User: How does this minibinder sit on its target, a DUF2505 family protein from Microthrixaceae?

Target: MRFSVTQTYPTDRDEVLELYTGTEMWPELSGFTKVSAPEVVDRTEAGSRVTVRLRYRFVADLPAAATAVINPRKLAWVEETVTDLDRATATVAFRPEHYAEKLSASARVQYLESGGSTTRRVQGDLKVNVFLVGQQVEKAIVSGLSEHLAEEERSVLELLAR

Starting binder: QRRRFSARSFFYGLLAFYVVVDVNEEIRRLRRAQRGGSPEERREAERIIRALERFIRRFIREVEEEMARDAWDADQ

A model of the two together, with the target as the first chain:
Amino acid sequence: MRFSVTQTYPTDRDEVLELYTGTEMWPELSGFTKVSAPEVVDRTEAGSRVTVRLRYRFVADLPAAATAVINPRKLAWVEETVTDLDRATATVAFRPEHYAEKLSASARVQYLESGGSTTRRVQGDLKVNVFLVGQQVEKAIVSGLSEHLAEEERSVLELLAR
Amino acid sequence: QRRRFSARSFFYGLLAFYVVVDVNEEIRRLRRAQRGGSPEERREAERIIRALERFIRRFIREVEEEMARDAWDADQ
Repeated sequence: MRFSVTQTYPTDRDEVLELYTGTEMWPELSGFTKVSAPEVVDRTEAGSRVTVRLRYRFVADLPAAATAVINPRKLAWVEETVTDLDRATATVAFRPEHYAEKLSASARVQYLESGGSTTRRVQGDLKVNVFLVGQQVEKAIVSGLSEHLAEEERSVLELLAR
Repeated sequence: QRRRFSARSFFYGLLAFYVVVDVNEEIRRLRRAQRGGSPEERREAERIIRALERFIRRFIREVEEEMARDAWDADQ
């Protein structure tokens, strides 16, 4: 399932790139109650490329029905972003820590500057290898990603307004 | 509920993925065990498999409903 999301920030492209390729923004994002705030697993640099890996964990109590069928220790995933600072682009890979072979999720990111603002354009594709409800699972994840990126935009705007 | 719109929606999508994968793996396990079983054991496994299939469909409907409720609340 393909998806596209746009985020817009009232600042220059270099500042937006610095926020997304740094380690300081991520623990400052708020509004998480059922997942942990993103943990910076590592940050590496190689020339103009910066790789940031973020881990999310589920931290809320599961409904009893879900705990009967799910191992809570499997509810963790890593978002790996490789940003090219010279091109102002990135690639994103989304990797569950378990069942990674059941999910193919990636995106490309463009940072576009116009009139003192920066647009972060996210374009991706997501596929799940499950039976019975595969399209519904894909739709649920894509809808969740779209809302997550909208909330991220609001949280970053809040940080920028400080 | 104050400012957790994005985390809430992302959680439901990924929870759906993990729950469905785990149930798919359990169904596969039951089908493998079924091949070596007695007629009674195969009938019992088939009954459990159908119950798990009904559970997945019901669970996905609940996820879709929760996401729709959260989207409505976010628009206020």

Model: Its first helix lays Phe10, Leu14, Phe17 and Tyr18 along a largely hydrophobic target surface that includes Trp77, Tyr99 and Ile141. Its second helix touches target Val69, Leu132 and Val133. All structures here are models, and effects on binding are computed from them rather than measured.

User: What happens with binder Arg4 to Ser, Asn24 to Lys, Arg28 to His and Phe55 to Gly?

Model: Predicted affinity decreases sharply, and no reliable pose emerges. In the parent, Asn24 hydrogen-bonds to the backbone of target Phe131, Arg28 lies against that residue, and Phe55 covers target Val69. Glycine removes that cover and may weaken the helix, but the effects cannot be separated.

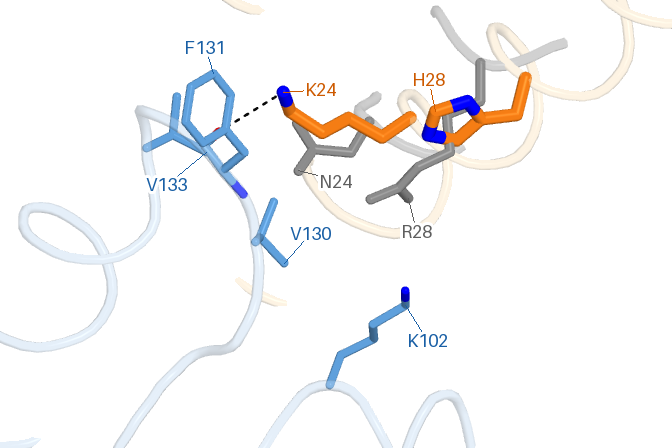
Asn24 to Lys and Arg28 to His near target Phe131, with old side chains gray, new ones orange and target residues blue. In every panel, a dashed line is a polar contact in that particular model; the text follows the consensus of the predictions, so the two can differ.

User: And Val21 to Leu with Asp22 to Phe?

Model: The pair is computed to be strongly unfavorable, with no dependable placement. Val21 normally touches target Tyr99 and Lys102. Asp22 forms a salt bridge with target Lys74 and a hydrogen bond with Tyr99, which phenylalanine cannot reproduce.

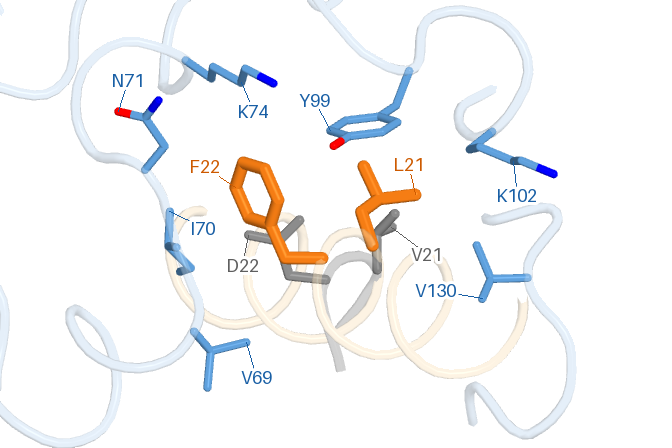
Asp22 to Phe and Val21 to Leu near target Lys74, Tyr99 and Lys102.

User: Phe10 to Leu with Asn24 to Asp?

Model: Predicted affinity decreases. Leu10 keeps target Trp77 and Leu145 but no longer reaches Phe94. Asp24 retains the backbone bond and pairs with target Lys102, while both it and binder Ile27 lose their packing against Phe131.

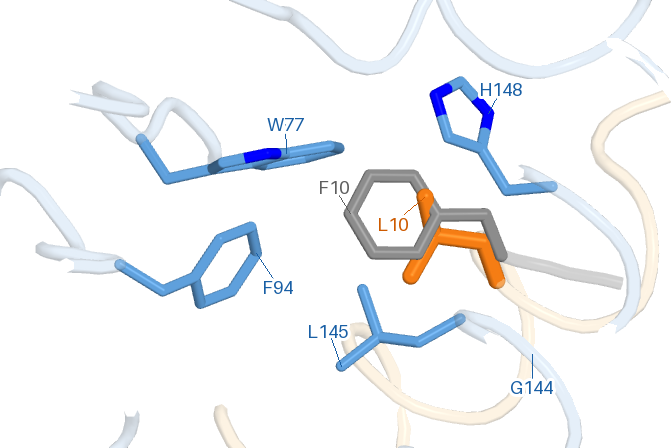
Phe10 to Leu beside target Trp77, Phe94 and Leu145.

User: What about Arg4 to Leu, Ser6 to Tyr, Tyr18 to Asn and Arg57 to Thr?

Model: This mutant is computed to be unfavorable. Leu4 and Tyr6 reach target Arg154, and position 57 gives up only glancing contacts. The likelier cost is Asn18, which keeps target Leu75 but loses tyrosine's other packing and its hydrogen bonds to the Lys74 and Ala76 backbone.

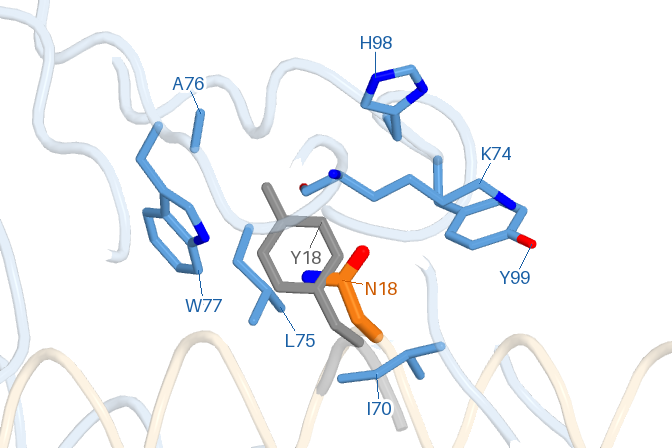
Tyr18 to Asn beside target Lys74, Leu75 and Ala76.

User: Ala7 to Phe with Asn24 to Asp?

Model: There is a large decrease in predicted affinity. Position 7 moves from target Phe32 to Glu151, perhaps because the ring does not fit alanine's space. Asp24 touches target Val130 but loses its hold on Phe131.

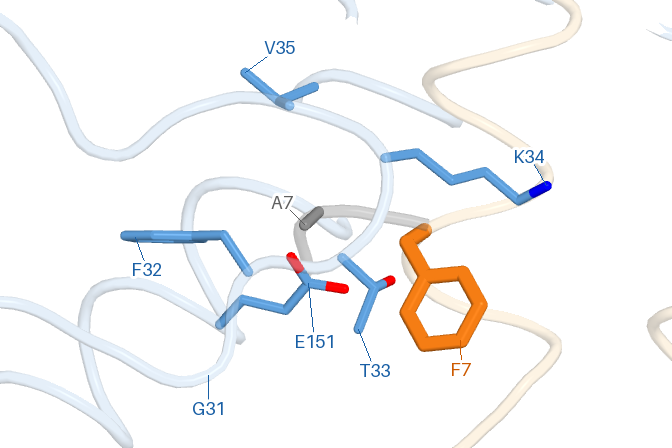
Ala7 to Phe near target Phe32 and Glu151.

User: Phe5 to Gln with Asn24 to Tyr?

Model: Predicted affinity decreases steeply, leaving the pose uncertain. The mutations remove the ring resting on target Glu151 and the small amide bonded to target Phe131, and either could matter.

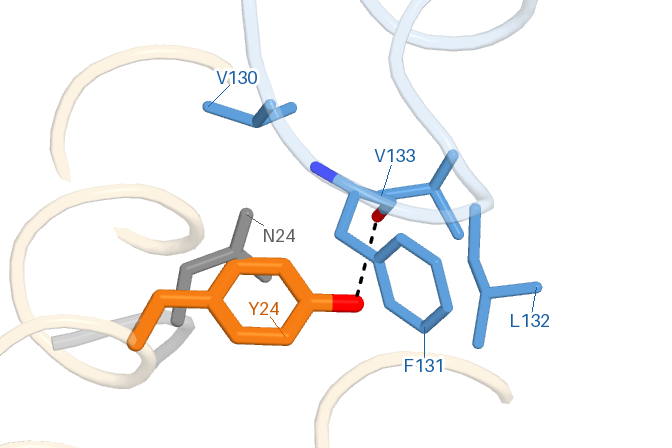
Asn24 to Tyr near target Val130, Phe131 and Leu132.

User: Ala7 to Leu with Glu64 to Arg?

Model: These are computed to be unfavorable together. Leu7 finds no lasting partner to replace target Phe32. Position 64, which only grazed target Gln136, now puts a positive charge near Lys139, probably causing repulsion.

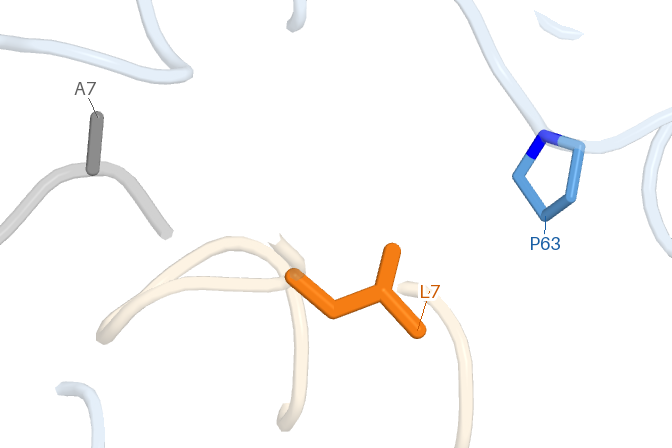
Ala7 to Leu with target Pro63, the old binder overlaid on the new pose.

User: Ser6 to Ala, Tyr18 to Arg, Asn24 to Phe and Glu53 to Tyr?

Model: Predicted affinity decreases greatly, and the binder has no convincing pose. Ser6 makes little contact in the parent, and Glu53 rests on target Leu132. Replacing Tyr18 and Asn24, which both bond to target backbone, seems more disruptive.

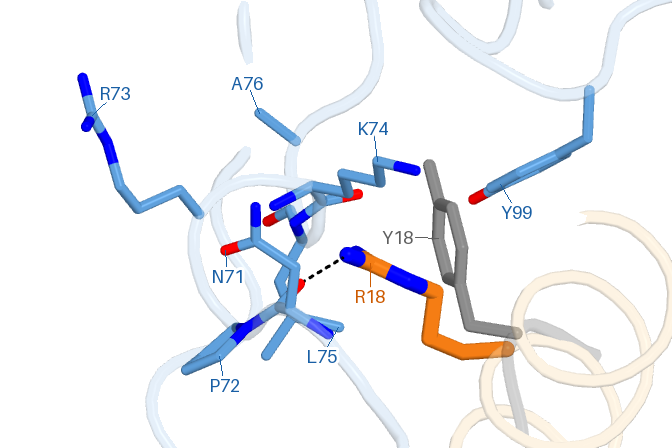
Tyr18 to Arg near target Lys74, Ala76 and Tyr99.

User: Phe10 to Leu with Ile60 to Met?

Model: Predicted affinity increases, making this the new parent. Leu10 again keeps target Trp77 while losing Phe94, and binder Leu14 gains target Phe58 and Ile141. The longer, flexible Met60 adds target Val137 to Val133 and Gln136. Leu10 also appeared in a losing mutant, so its effect alone is unknown.

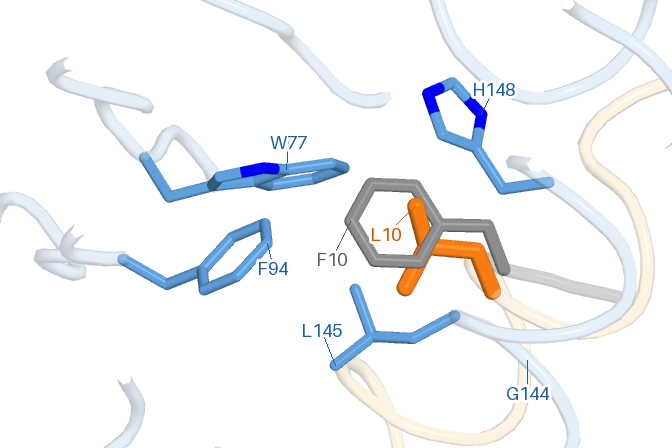
Phe10 to Leu among target Trp77, Phe94, Leu145 and His148.

User: Arg8 to Ala, Leu14 to Phe, Val21 to Ser and Asp22 to Arg?

Model: The set is computed to be favorable, and this mutant becomes the parent. Phe14 keeps target Phe58, Trp77 and Ile141 and also reaches Leu103, plausibly filling the hydrophobic pocket better. Ala8 and Ser21 retain their partners. Arg22 lies against target Val69 and Tyr99 without the Lys74 salt bridge, which therefore looks dispensable here. Binder Phe5 now rests on target Lys139 and Ser143, and Ala7 on Glu147. No single mutation can take the credit.

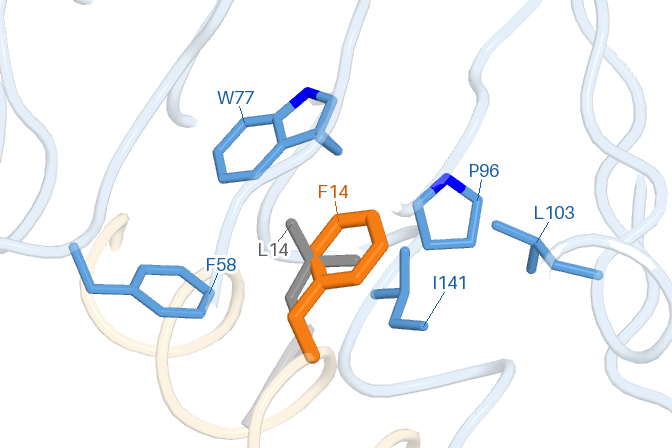
Leu14 to Phe among target Phe58, Trp77, Leu103 and Ile141.

User: Phe5 to Pro with Met67 to Gln?

Model: Predicted affinity decreases. Pro5 leaves target Lys139 and Ser143, and Gln67 only brushes target Ala140, where methionine packed. Both changes withdraw nonpolar surface from the same target helix.

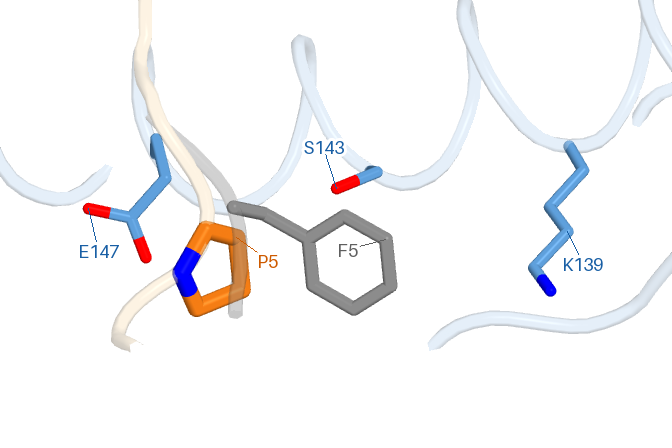
Phe5 to Pro near target Lys139, Ser143 and Glu147.

User: Ser9 to Leu with Tyr18 to His?

Model: This combination is computed to be unfavorable. Leu9, like serine, hardly engages the target. The shorter His18 keeps most packing partners, but trades hydrogen bonds to the backbone of target Ala76 and Glu97 for bonding to Lys74. The contacts of binder Phe5 and Met67 also lapse.

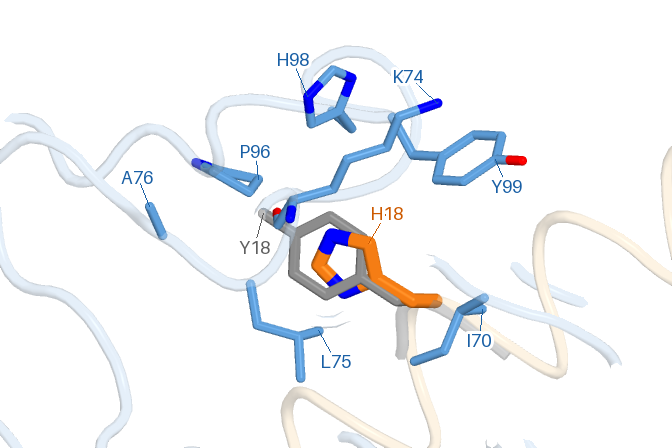
Tyr18 to His near target Lys74, Ala76 and Tyr99.

User: Leu10 to Ser with Ala16 to Leu?

Model: Predicted affinity decreases sharply, with no trustworthy pose. A small polar serine probably cannot fill Leu10's place against target Trp77 and Leu145. Ala16 only skims target Val137, and what leucine does there is unresolved.

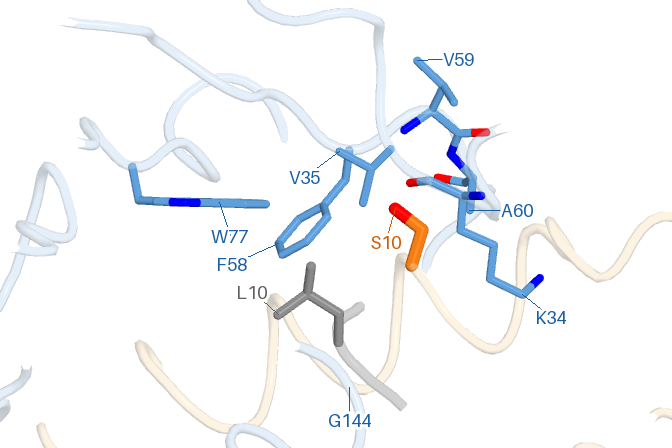
Leu10 to Ser near target Trp77 and Gly144, the mutant overlaid on the parent's pose.

User: Ala8 to Asp, Phe14 to Leu, Ser21 to Val and Asn24 to Glu?

Model: The result is a decrease in predicted affinity. Asp8 adds hydrogen bonds to target Thr33 and Lys34, Val21 keeps the same neighbors, and Glu24 preserves the Phe131 bond. Leu14, however, loses target Leu103 and Ile141, suggesting that the larger ring suits this pocket.

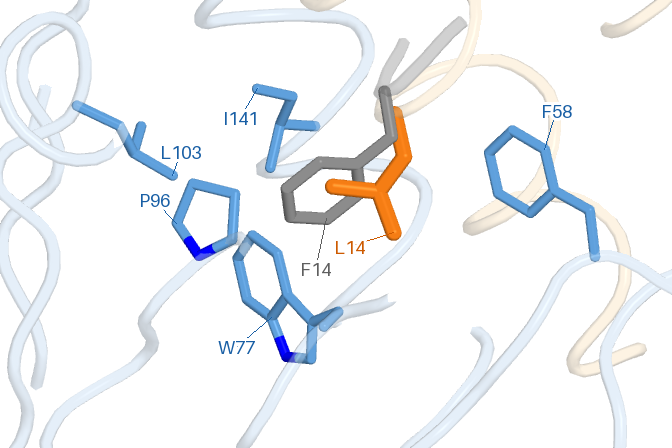
Phe14 to Leu among target Phe58, Trp77, Leu103 and Ile141.

User: Ser6 to Asn with Gly13 to Pro?

Model: They are computed to be highly unfavorable. Asn6 loses serine's faint contacts. Pro13 presses on target Ala140 and Ile141 more than glycine did, but proline lacks the backbone hydrogen a helix needs and may distort it. Binder Phe5 and Ala7 also lose contacts.

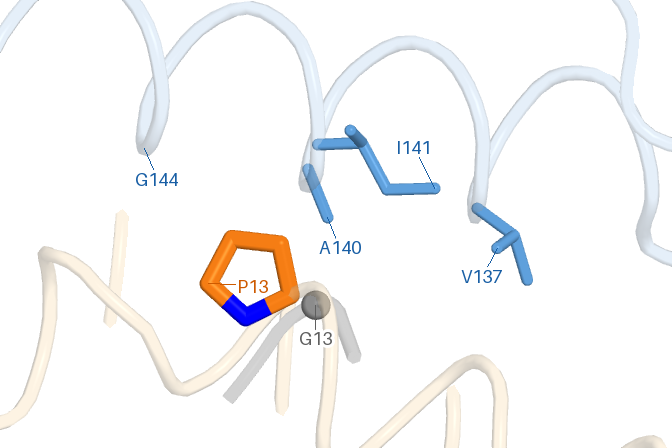
Gly13 to Pro beside target Ala140 and Ile141.

User: Phe5 to Leu, Val19 to Leu, Asn24 to Asp and Glu53 to Pro?

Model: Predicted affinity decreases markedly. Leu5 and Pro53 lose steady contact, and Leu19 gives up valine's packing on target Ala66 and Ile70. Asp24 gains a salt bridge to target Lys102 but loses Phe131. Proline may also strain the second helix.

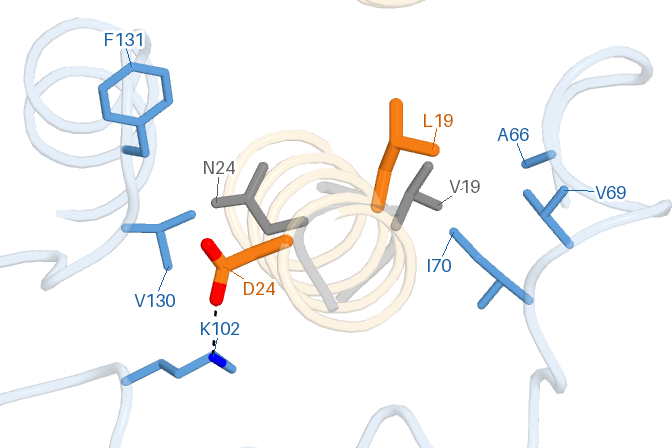
Asn24 to Asp and Val19 to Leu near target Ala66, Ile70, Lys102 and Phe131.

User: Ser9 to Leu with Glu25 to Ser?

Model: This pair is computed to be very unfavorable. Leu9 packs against target Glu147, while binder Ala7 loses that contact and Phe5 leaves its site. Ser25 escapes the like charge of target Glu101 but barely reaches Tyr99. These changes do not readily explain so large a drop.

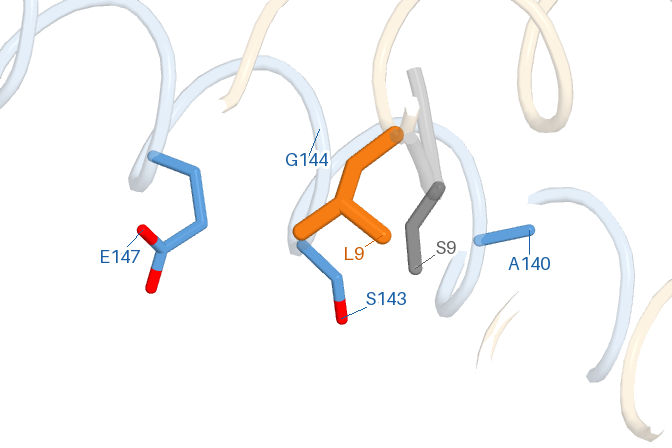
Ser9 to Leu near target Ser143, Gly144 and Glu147.

User: Ser9 to Gln, Phe14 to Ile, Ser21 to Leu and Glu53 to Val?

Model: Predicted affinity decreases by a wide margin. Leu21 adds target Val130 and Val53 keeps Leu132, but Ile14 misses Leu103 and Ile141. Gln9 takes up target Glu147, and binder Phe5 and Ala7 again lose contacts.

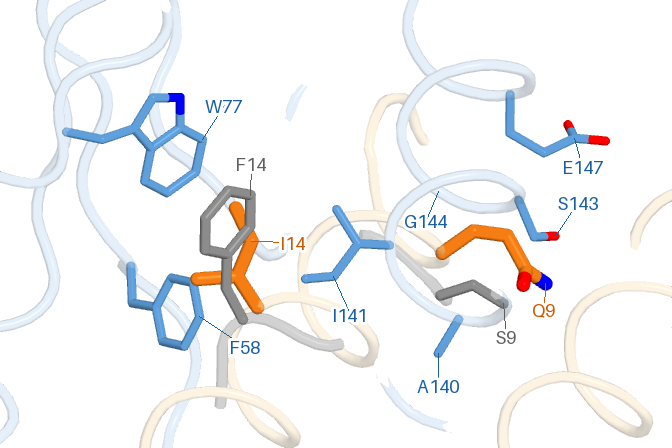
Phe14 to Ile and Ser9 to Gln near target Phe58, Trp77, Ile141 and Glu147.

User: Which design comes out best overall?

Model: The one carrying Arg8 to Ala, Phe10 to Leu, Leu14 to Phe, Val21 to Ser, Asp22 to Arg and Ile60 to Met. Its predicted affinity is far above the starting design's, and its interface is confidently modeled.

Final binder: QRRRFSAASLFYGFLAFYVVSRVNEEIRRLRRAQRGGSPEERREAERIIRALERFIRRFMREVEEEMARDAWDADQ

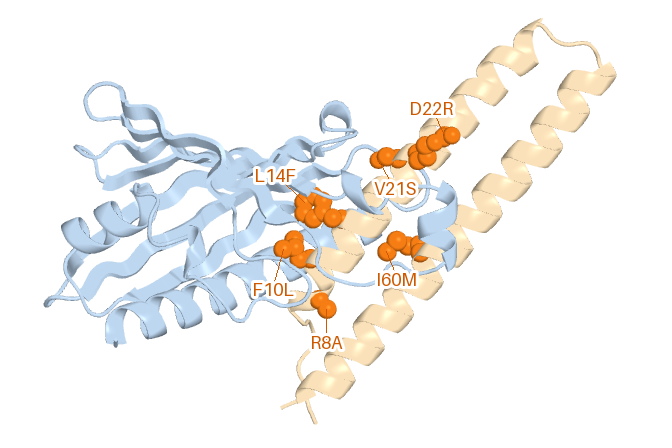
The final complex, with the target pale blue, the binder pale orange and side chains that differ from the start as orange spheres.

User: What does this target want from a binder?

Model: The predictions favor a hydrophobic helix face, with Leu10 against target Trp77 and Leu145, Phe11 on target Phe58, Phe14 reaching target Leu103 and Ile141, and Phe17 beside target Tyr99. Tyr18 and Asn24 add hydrogen bonds to the target backbone, while Phe5, Met60 and Met67 cover the target helix from Gln136 to Ser143.

They disfavor enlarging binder positions 7 and 9, shrinking Phe14, making position 10 polar, replacing Phe5, Tyr18 or Asn24, and putting proline inside a helix. Since every mutation came with others, these are patterns across mutants rather than isolated effects.